Mutating a nanobody against a Haemophilus parahaemolyticus XRE family regulator

The surface covered by this nanobody was mostly helical, with aromatic and aliphatic side chains among charged ones and a few loop residues alongside. It belonged to an XRE family transcriptional regulator from Haemophilus parahaemolyticus, possibly a single domain of the protein. All structures and binding outcomes here were computed, and none was measured.

Target sequence: MDNLKPNAKEFYNPSPEYISGLIAIIQNKTGFSLAKIDYMLGLSRGTLRNYMRDPQTDERYRPHPYTVQFTLEELIKNLQAEKSE

Starting nanobody: QVQLVESGGGSVQAGGSLRLSCAASGQPLSEMITGWFRQAPGKEREGVAALFSEIGITYYADSVKGRFTVSLDNAKNTVYLQMNSLKPEDTALYYCAATTYVTSGVFSLGIYDYWGQGTQVTVSA

In silico complex, binder last:
């Protein structure tokens, strides 16, 4: 690959739609609760939920940092590799 | 090994429509990101549209938004690019590409592991 990751400048997507999709992939593959995923990432309970809220209507919304996005992307990659074994 | 074969290119008058197909073998496109790229003579290859199938998010270059639509037919393992309201500046060799990489940087050429050989689209004034 020509582009090294992680690279926030090139790859960060702050969209709640995008991070919600990543979380859904993980939940579908694992059956994990949102709280379990928070715990695995070392996040306070409820952190991932706030990233997925509607930014127009929910004051609790916070955009996710790139580090969380990248970690979820890498977790999906690991889950893909485990299934191939 | 994923093999991609494009089809559906041709010549059309401005304002017309074409549907390109990208048929895949070896791995389901439903588990991949599929991108459409184009290269006009004397220009660099550029991203046109992409589909992150597992999330269901589509991406479009600003120059084609509202005119082009990307979609997947799982049963045929085929991705389509519906091109409406074609303009002469859409004339190019169109390629499909695919990757299992998890990213929203879908127009970066370097993420794609598999490429088709291209299909020509020519739009006359």
């Amino acid at each position: 690959m020509d582009n090294l990751k992680p690279n926030a400048k090139e790859f960060y997507n702050p969209s709640p739609e995008y991070i919600s999709g990543l979380i859904a992939i993980i939940q579908n593959k694992t059956g994990f609760s949102l709280a379990k995923i928070d715990y695995m990432l070392g996040l306070s309970r409820g952190t991932l939920r706030n990233y997925m809220r509607d930014p127009q209507t929910d004051e609790r919304y916070r955009p996710h940092p790139y580090t969380v996005q990248f970690t979820l992307e890498e977790l999906i990659k690991n889950l893909q590799a485990e299934k191939s074994e | 090994q994923v093999q991609l074969v494009e089809s559906g290119g041709g010549s059309v008058q401005a304002g017309g429509s074409l549907r390109l197909s990208c048929a895949a073998s070896g791995q389901p496109l439903s588990e991949m990101i599929t991108g459409w790229f184009r290269q006009a003579p004397g220009k660099e290859r550029e991203g046109v549209a992409a589909l992150f199938s597992e999330i269901g998010i589509t991406y479009y270059a600003d120059s084609v938004k509202g005119r082009f639509t990307v979609s997947l037919d799982n049963a045929k393992n085929t991705v389509y690019l519906q091109m409406n309201s074609l303009k002469p500046e859409d004339t190019a060799l169109y390629y499909c590409a695919a990757t299992t990489y998890v990213t929203s940087g879908v127009f970066s050429l370097g993420i794609y592991d598999y490429w088709g050989q291209g299909t020509q689209v020519t739009v006359s004034a």

Residues are numbered sequentially along each chain, not by an antibody scheme. At the start, the binder's CDR2 loop laid F52, E54, I55 and I57 over target residues E17, Y18, G21, L22 and I25, with a salt bridge from E54 to target K29. Its CDR3 loop reached target N3, K5, N13, Y18, E73 and I76. Each candidate was made from, and compared with, the best design so far, called the reference.

1. S104H, in CDR3, ranked far lower. The serine had packed against target N13 and Y18 and made a backbone hydrogen bond to Y18. With histidine, no reliable complex was predicted, perhaps because the ring needed more room than the site offered.

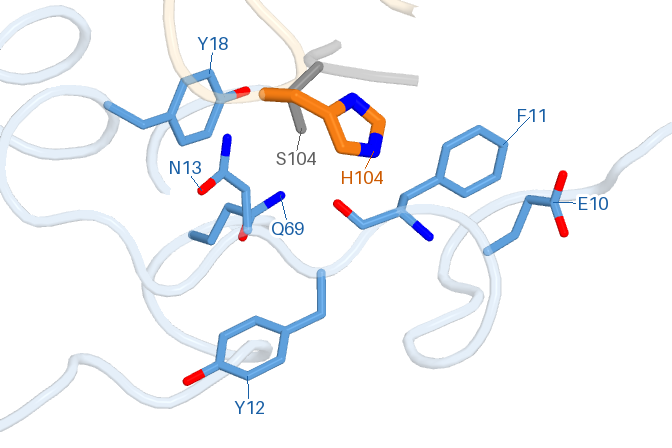
S104H near target F11, N13 and Y18, with the old side chain gray, the new one orange and target residues blue. These views use one predicted model apiece and draw its polar contacts as dashes; the discussion ignores those that don't recur across predictions.

2. Y101M, in CDR3, improved predicted binding and became the reference. Both tyrosine and methionine packed against target K5, so the contacts did not explain the gain.

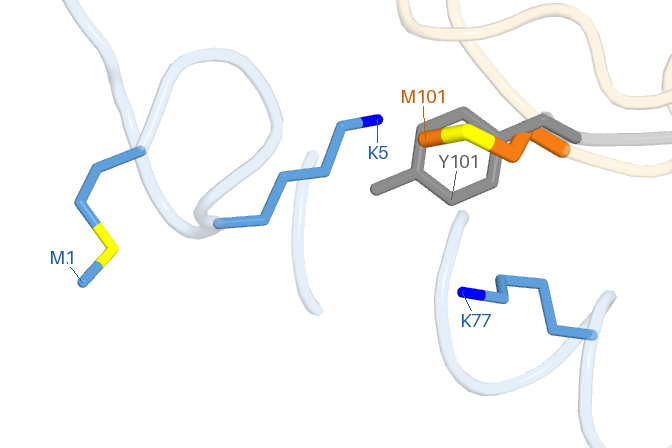
Y101M with target M1, K5 and K77.

3. With T103R in CDR3, the modelled interaction got much weaker. Threonine had only brushed target K5, F11, Y18 and E73. Arginine packed on F11, as binder I111 now did, and formed a salt bridge with target E74, but it also came close to the positive K77. Repulsion and added bulk may have outweighed the new contacts.

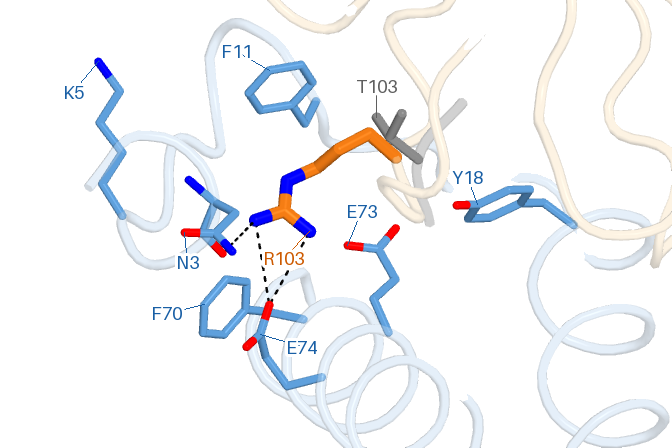
T103R among target F11, Y18, E73 and E74.

4. F52W in CDR2, together with S104R in CDR3, was expected to hurt badly. Phenylalanine had rested on target Y18 and I25, and serine had hydrogen-bonded to N13 and Y18. Both replacements were larger, and the candidate could not be placed with confidence. Either might have been responsible.

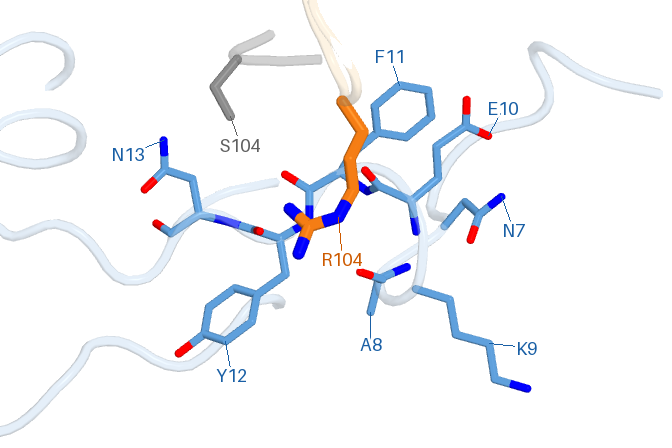
S104R near target E10, F11 and N13, overlaid on the reference pose.

5. V102Y, in CDR3, ranked lower. Valine had packed on target E73 and I76, with a backbone hydrogen bond to K5. Tyrosine kept the packing, reached I25 and Q80 and hydrogen-bonded to Q80. However, the K5 bond disappeared and binder F52 lost I25, suggesting that the ring gained contacts at its neighbour's expense.

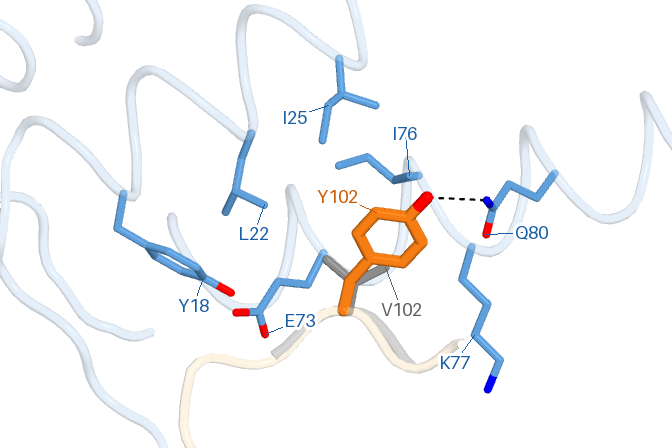
V102Y with target I25, E73, I76 and Q80.

6. Predicted binding was sharply reduced by F52Q in CDR2 with I111N in CDR3. F52 had covered target Y18 and I25, whereas I111 had only grazed N3 and F11. No dependable pose emerged. Replacing a well-packed ring with a polar amide was a plausible cause, though the mutations were not separated.

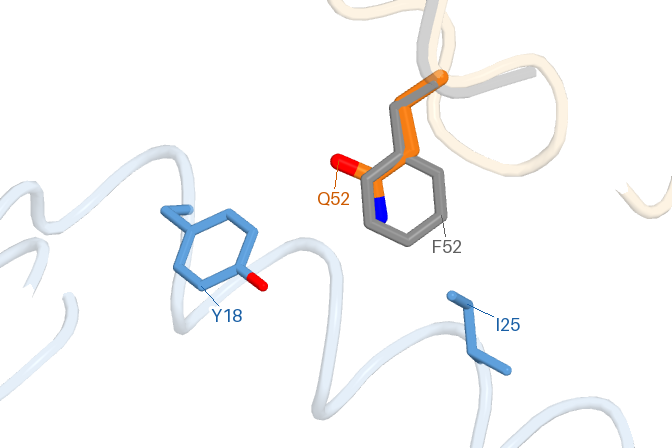
F52Q beside target Y18 and I25, overlaid on the reference pose.

7. S108I, in CDR3, left predicted binding essentially unchanged. The serine's hydrogen bond, made to target E10 in this reference, gave way to isoleucine packing on F11. The polar and hydrophobic contacts seemed of similar value, and the serine was retained.

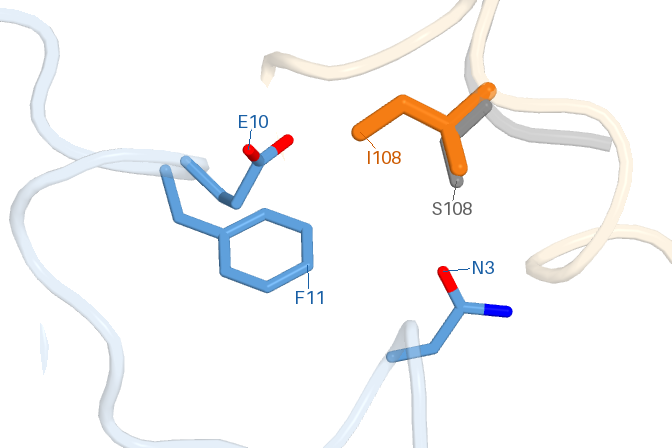
S108I with target N3, E10 and F11.

8. E54F in CDR2 and T103S in CDR3 together made the modelled interaction much weaker. Phenylalanine still packed on target I25 but could not replace the glutamate's salt bridge to K29. Serine, like threonine, made only glancing contacts. Binder T100 gained a backbone hydrogen bond to target Q80, while binder V102 lost E73. The missing charge pair may have mattered, but its effect was not isolated.

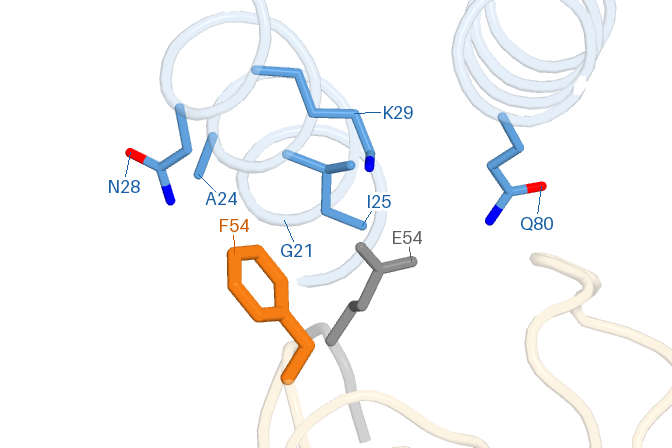
E54F near target I25, N28 and K29.

9. G105V, in CDR3, ranked higher and was carried forward. Glycine, with no side chain, had scarcely reached target F11. Valine packed against that ring, and binder M101 now did too. Covering the aromatic surface with nonpolar groups probably supplied the gain.

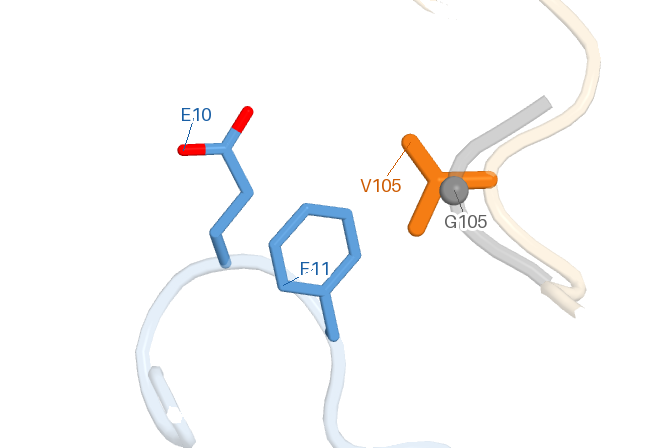
G105V beside target E10 and F11.

10. F52Y in CDR2 with V102P in CDR3 strengthened the modelled interaction, giving a new reference. Tyrosine kept the phenylalanine's packing on target Y18 and I25, and proline added K77 to the valine's contacts with E73 and I76. Binder T100 and T103 gained backbone hydrogen bonds to target Q80 and Y18, respectively, while binder M101 withdrew from K5 and F11. Proline restricts the backbone and may have favored this loop shape, but the credit belonged to the pair.

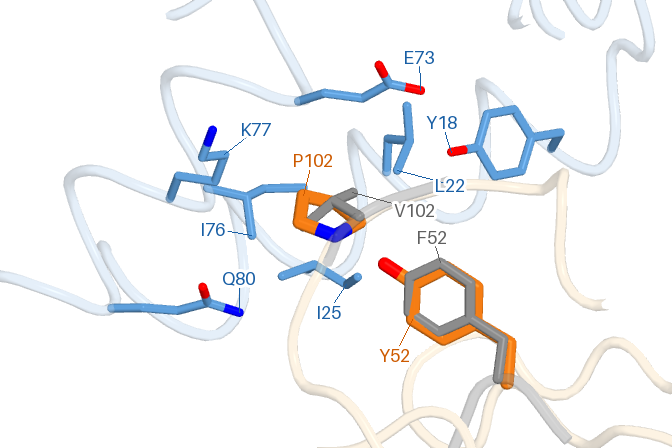
V102P and F52Y with target Y18, I25, E73, I76 and K77.

11. Y52D and I55D, both in CDR2, greatly reduced predicted binding. The original side chains had packed on target Y18 and I25, with I55 also covering G21. The aspartates yielded no convincing complex, probably because short, charged groups are costly to bury against a hydrophobic patch.

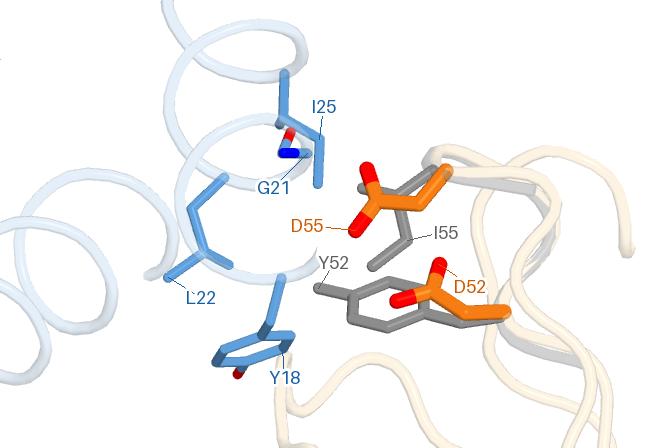
I55D and Y52D at target Y18, G21, L22 and I25, overlaid on the reference pose.

12. The CDR3 mutation S104Y ranked far lower. Tyrosine packed widely, on target F11, Y12, N13 and Y18, and hydrogen-bonded to the Y12 backbone. Yet the serine's hydrogen bonds to N13 and Y18 were gone. As with histidine, a ring seemed a poor substitute for a small polar residue here.

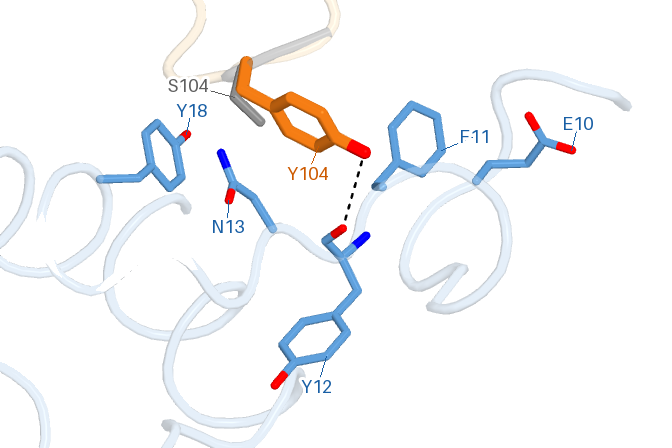
S104Y among target F11, Y12, N13 and Y18.

13. M101R, in CDR3, was expected to make little difference and was not kept. Methionine by now only skimmed target K5, and arginine found no lasting partner. The salt bridge from binder E54 to target K29 also disappeared without evident cost, which cast doubt on its importance.

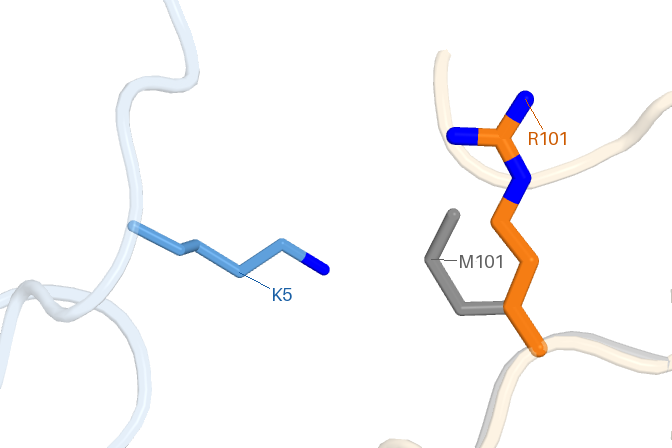
M101R with target K5.

14. With T100L and S104Y, both in CDR3, the modelled interaction was far weaker. Leucine preserved the threonine's backbone hydrogen bond to target Q80 and added packing there. Tyrosine again spread over F11, Y12, N13 and Y18 without the serine's hydrogen bonds. S104Y alone had caused a large drop, so the leucine's own effect remained unclear.

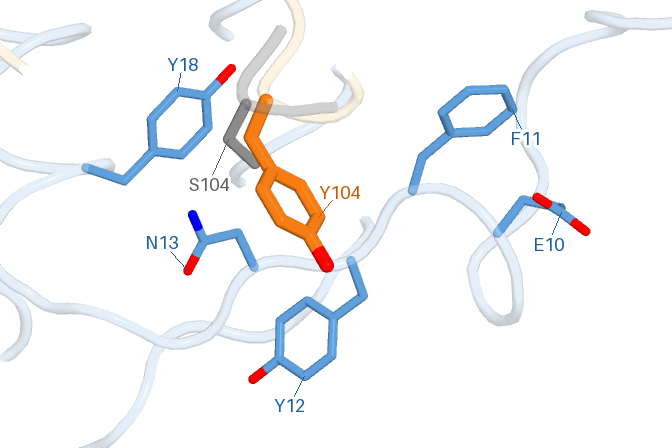
S104Y with target E10, F11, Y12, N13 and Y18.

15. P102G, in CDR3, cut predicted binding severely. Proline had lain against target E73, I76 and K77, and with glycine the pose became uncertain. Removing the ring probably cost both packing surface and loop rigidity.

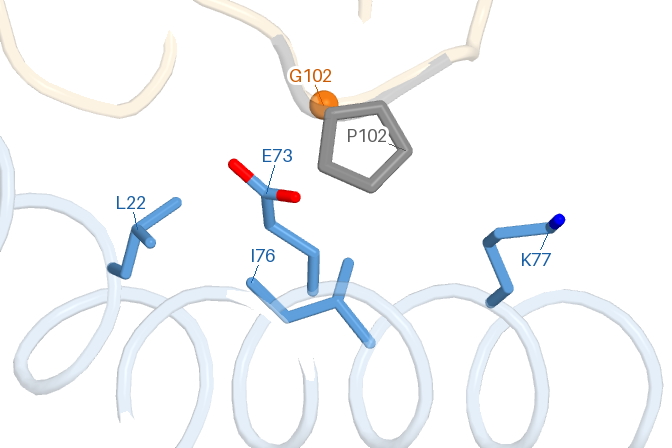
P102G near target E73, I76 and K77, overlaid on the reference pose.

16. I57L in CDR2 with P102Y in CDR3 ranked much lower. Isoleucine had packed on target E17, and proline on E73, I76 and K77. No trustworthy arrangement was found for the candidate. Tyrosine at 102 had already fared worse than valine, making it the likelier cause, although leucine could have contributed.

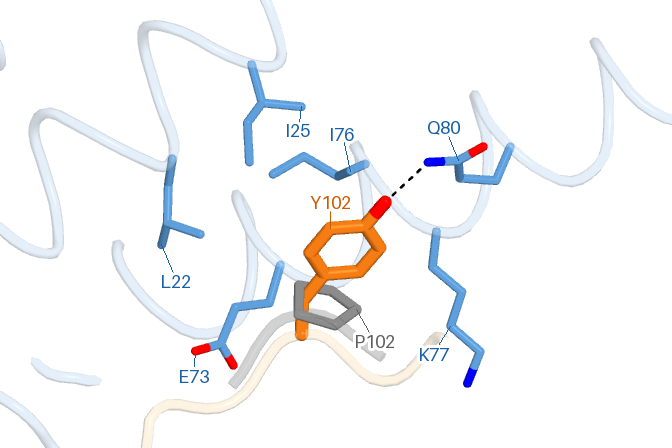
P102Y with target I25, E73, I76, K77 and Q80.

17. Y52F in CDR2 plus P102H in CDR3 was expected to hurt considerably. Phenylalanine held target Y18 but lost I25, histidine held E73 and I76 but lost K77, and binder T100 lost its backbone hydrogen bond to Q80. Since F52 had reached I25 in earlier designs, the larger residue at 102 may have disturbed the fit.

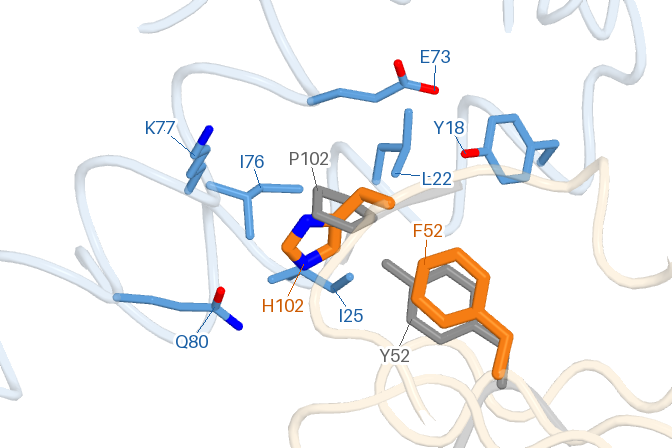
P102H and Y52F with target Y18, I25, E73, I76 and K77.

18. Y52S in CDR2 and S104L in CDR3 left predicted binding far below that of the reference. The pair removed the ring lying on target Y18 and I25 and the hydroxyl beside N13, and no confident model of the complex resulted. Either the lost packing at 52 or the nonpolar bulk at 104 could have accounted for this.

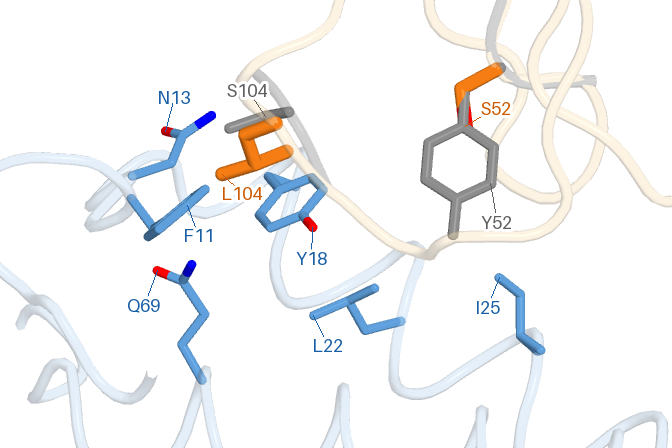
S104L and Y52S near target N13, Y18 and I25, overlaid on the reference pose.

The best design overall was candidate 10, carrying F52Y, Y101M, V102P and G105V. It ranked far higher than the starting nanobody, and its interface was predicted with confidence.

Final nanobody: QVQLVESGGGSVQAGGSLRLSCAASGQPLSEMITGWFRQAPGKEREGVAALYSEIGITYYADSVKGRFTVSLDNAKNTVYLQMNSLKPEDTALYYCAATTMPTSVVFSLGIYDYWGQGTQVTVSA

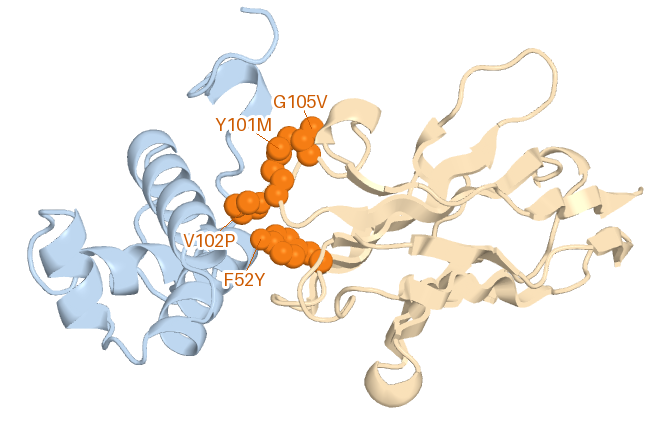
The final complex, with the target pale blue, the binder pale orange and side chains that differ from the start as orange spheres.

Against this target, the predictions favored a CDR2 that covered target Y18, G21 and I25 with an aromatic residue at binder position 52 and a hydrophobic one at 55. Beside them, binder I57 rested on target E17 and binder E54 paired with target K29, although the value of that salt bridge was uncertain. Small or strongly polar replacements at 52 and 55 fared poorly, but were only tried in pairs.

In CDR3, the predictions favored a compact nonpolar residue at 102 against target E73, I76 and K77, with proline in the best design. They also favored serine at 104 for hydrogen bonding with target N13 and Y18, and valine at 105 on target F11. Binder T100 and T103 contributed backbone hydrogen bonds, while 101 and 108 tolerated some variation. The changes to avoid were glycine or an aromatic ring at 102, arginine at 103 and bulky side chains at 104, even where the larger residue touched more of the target.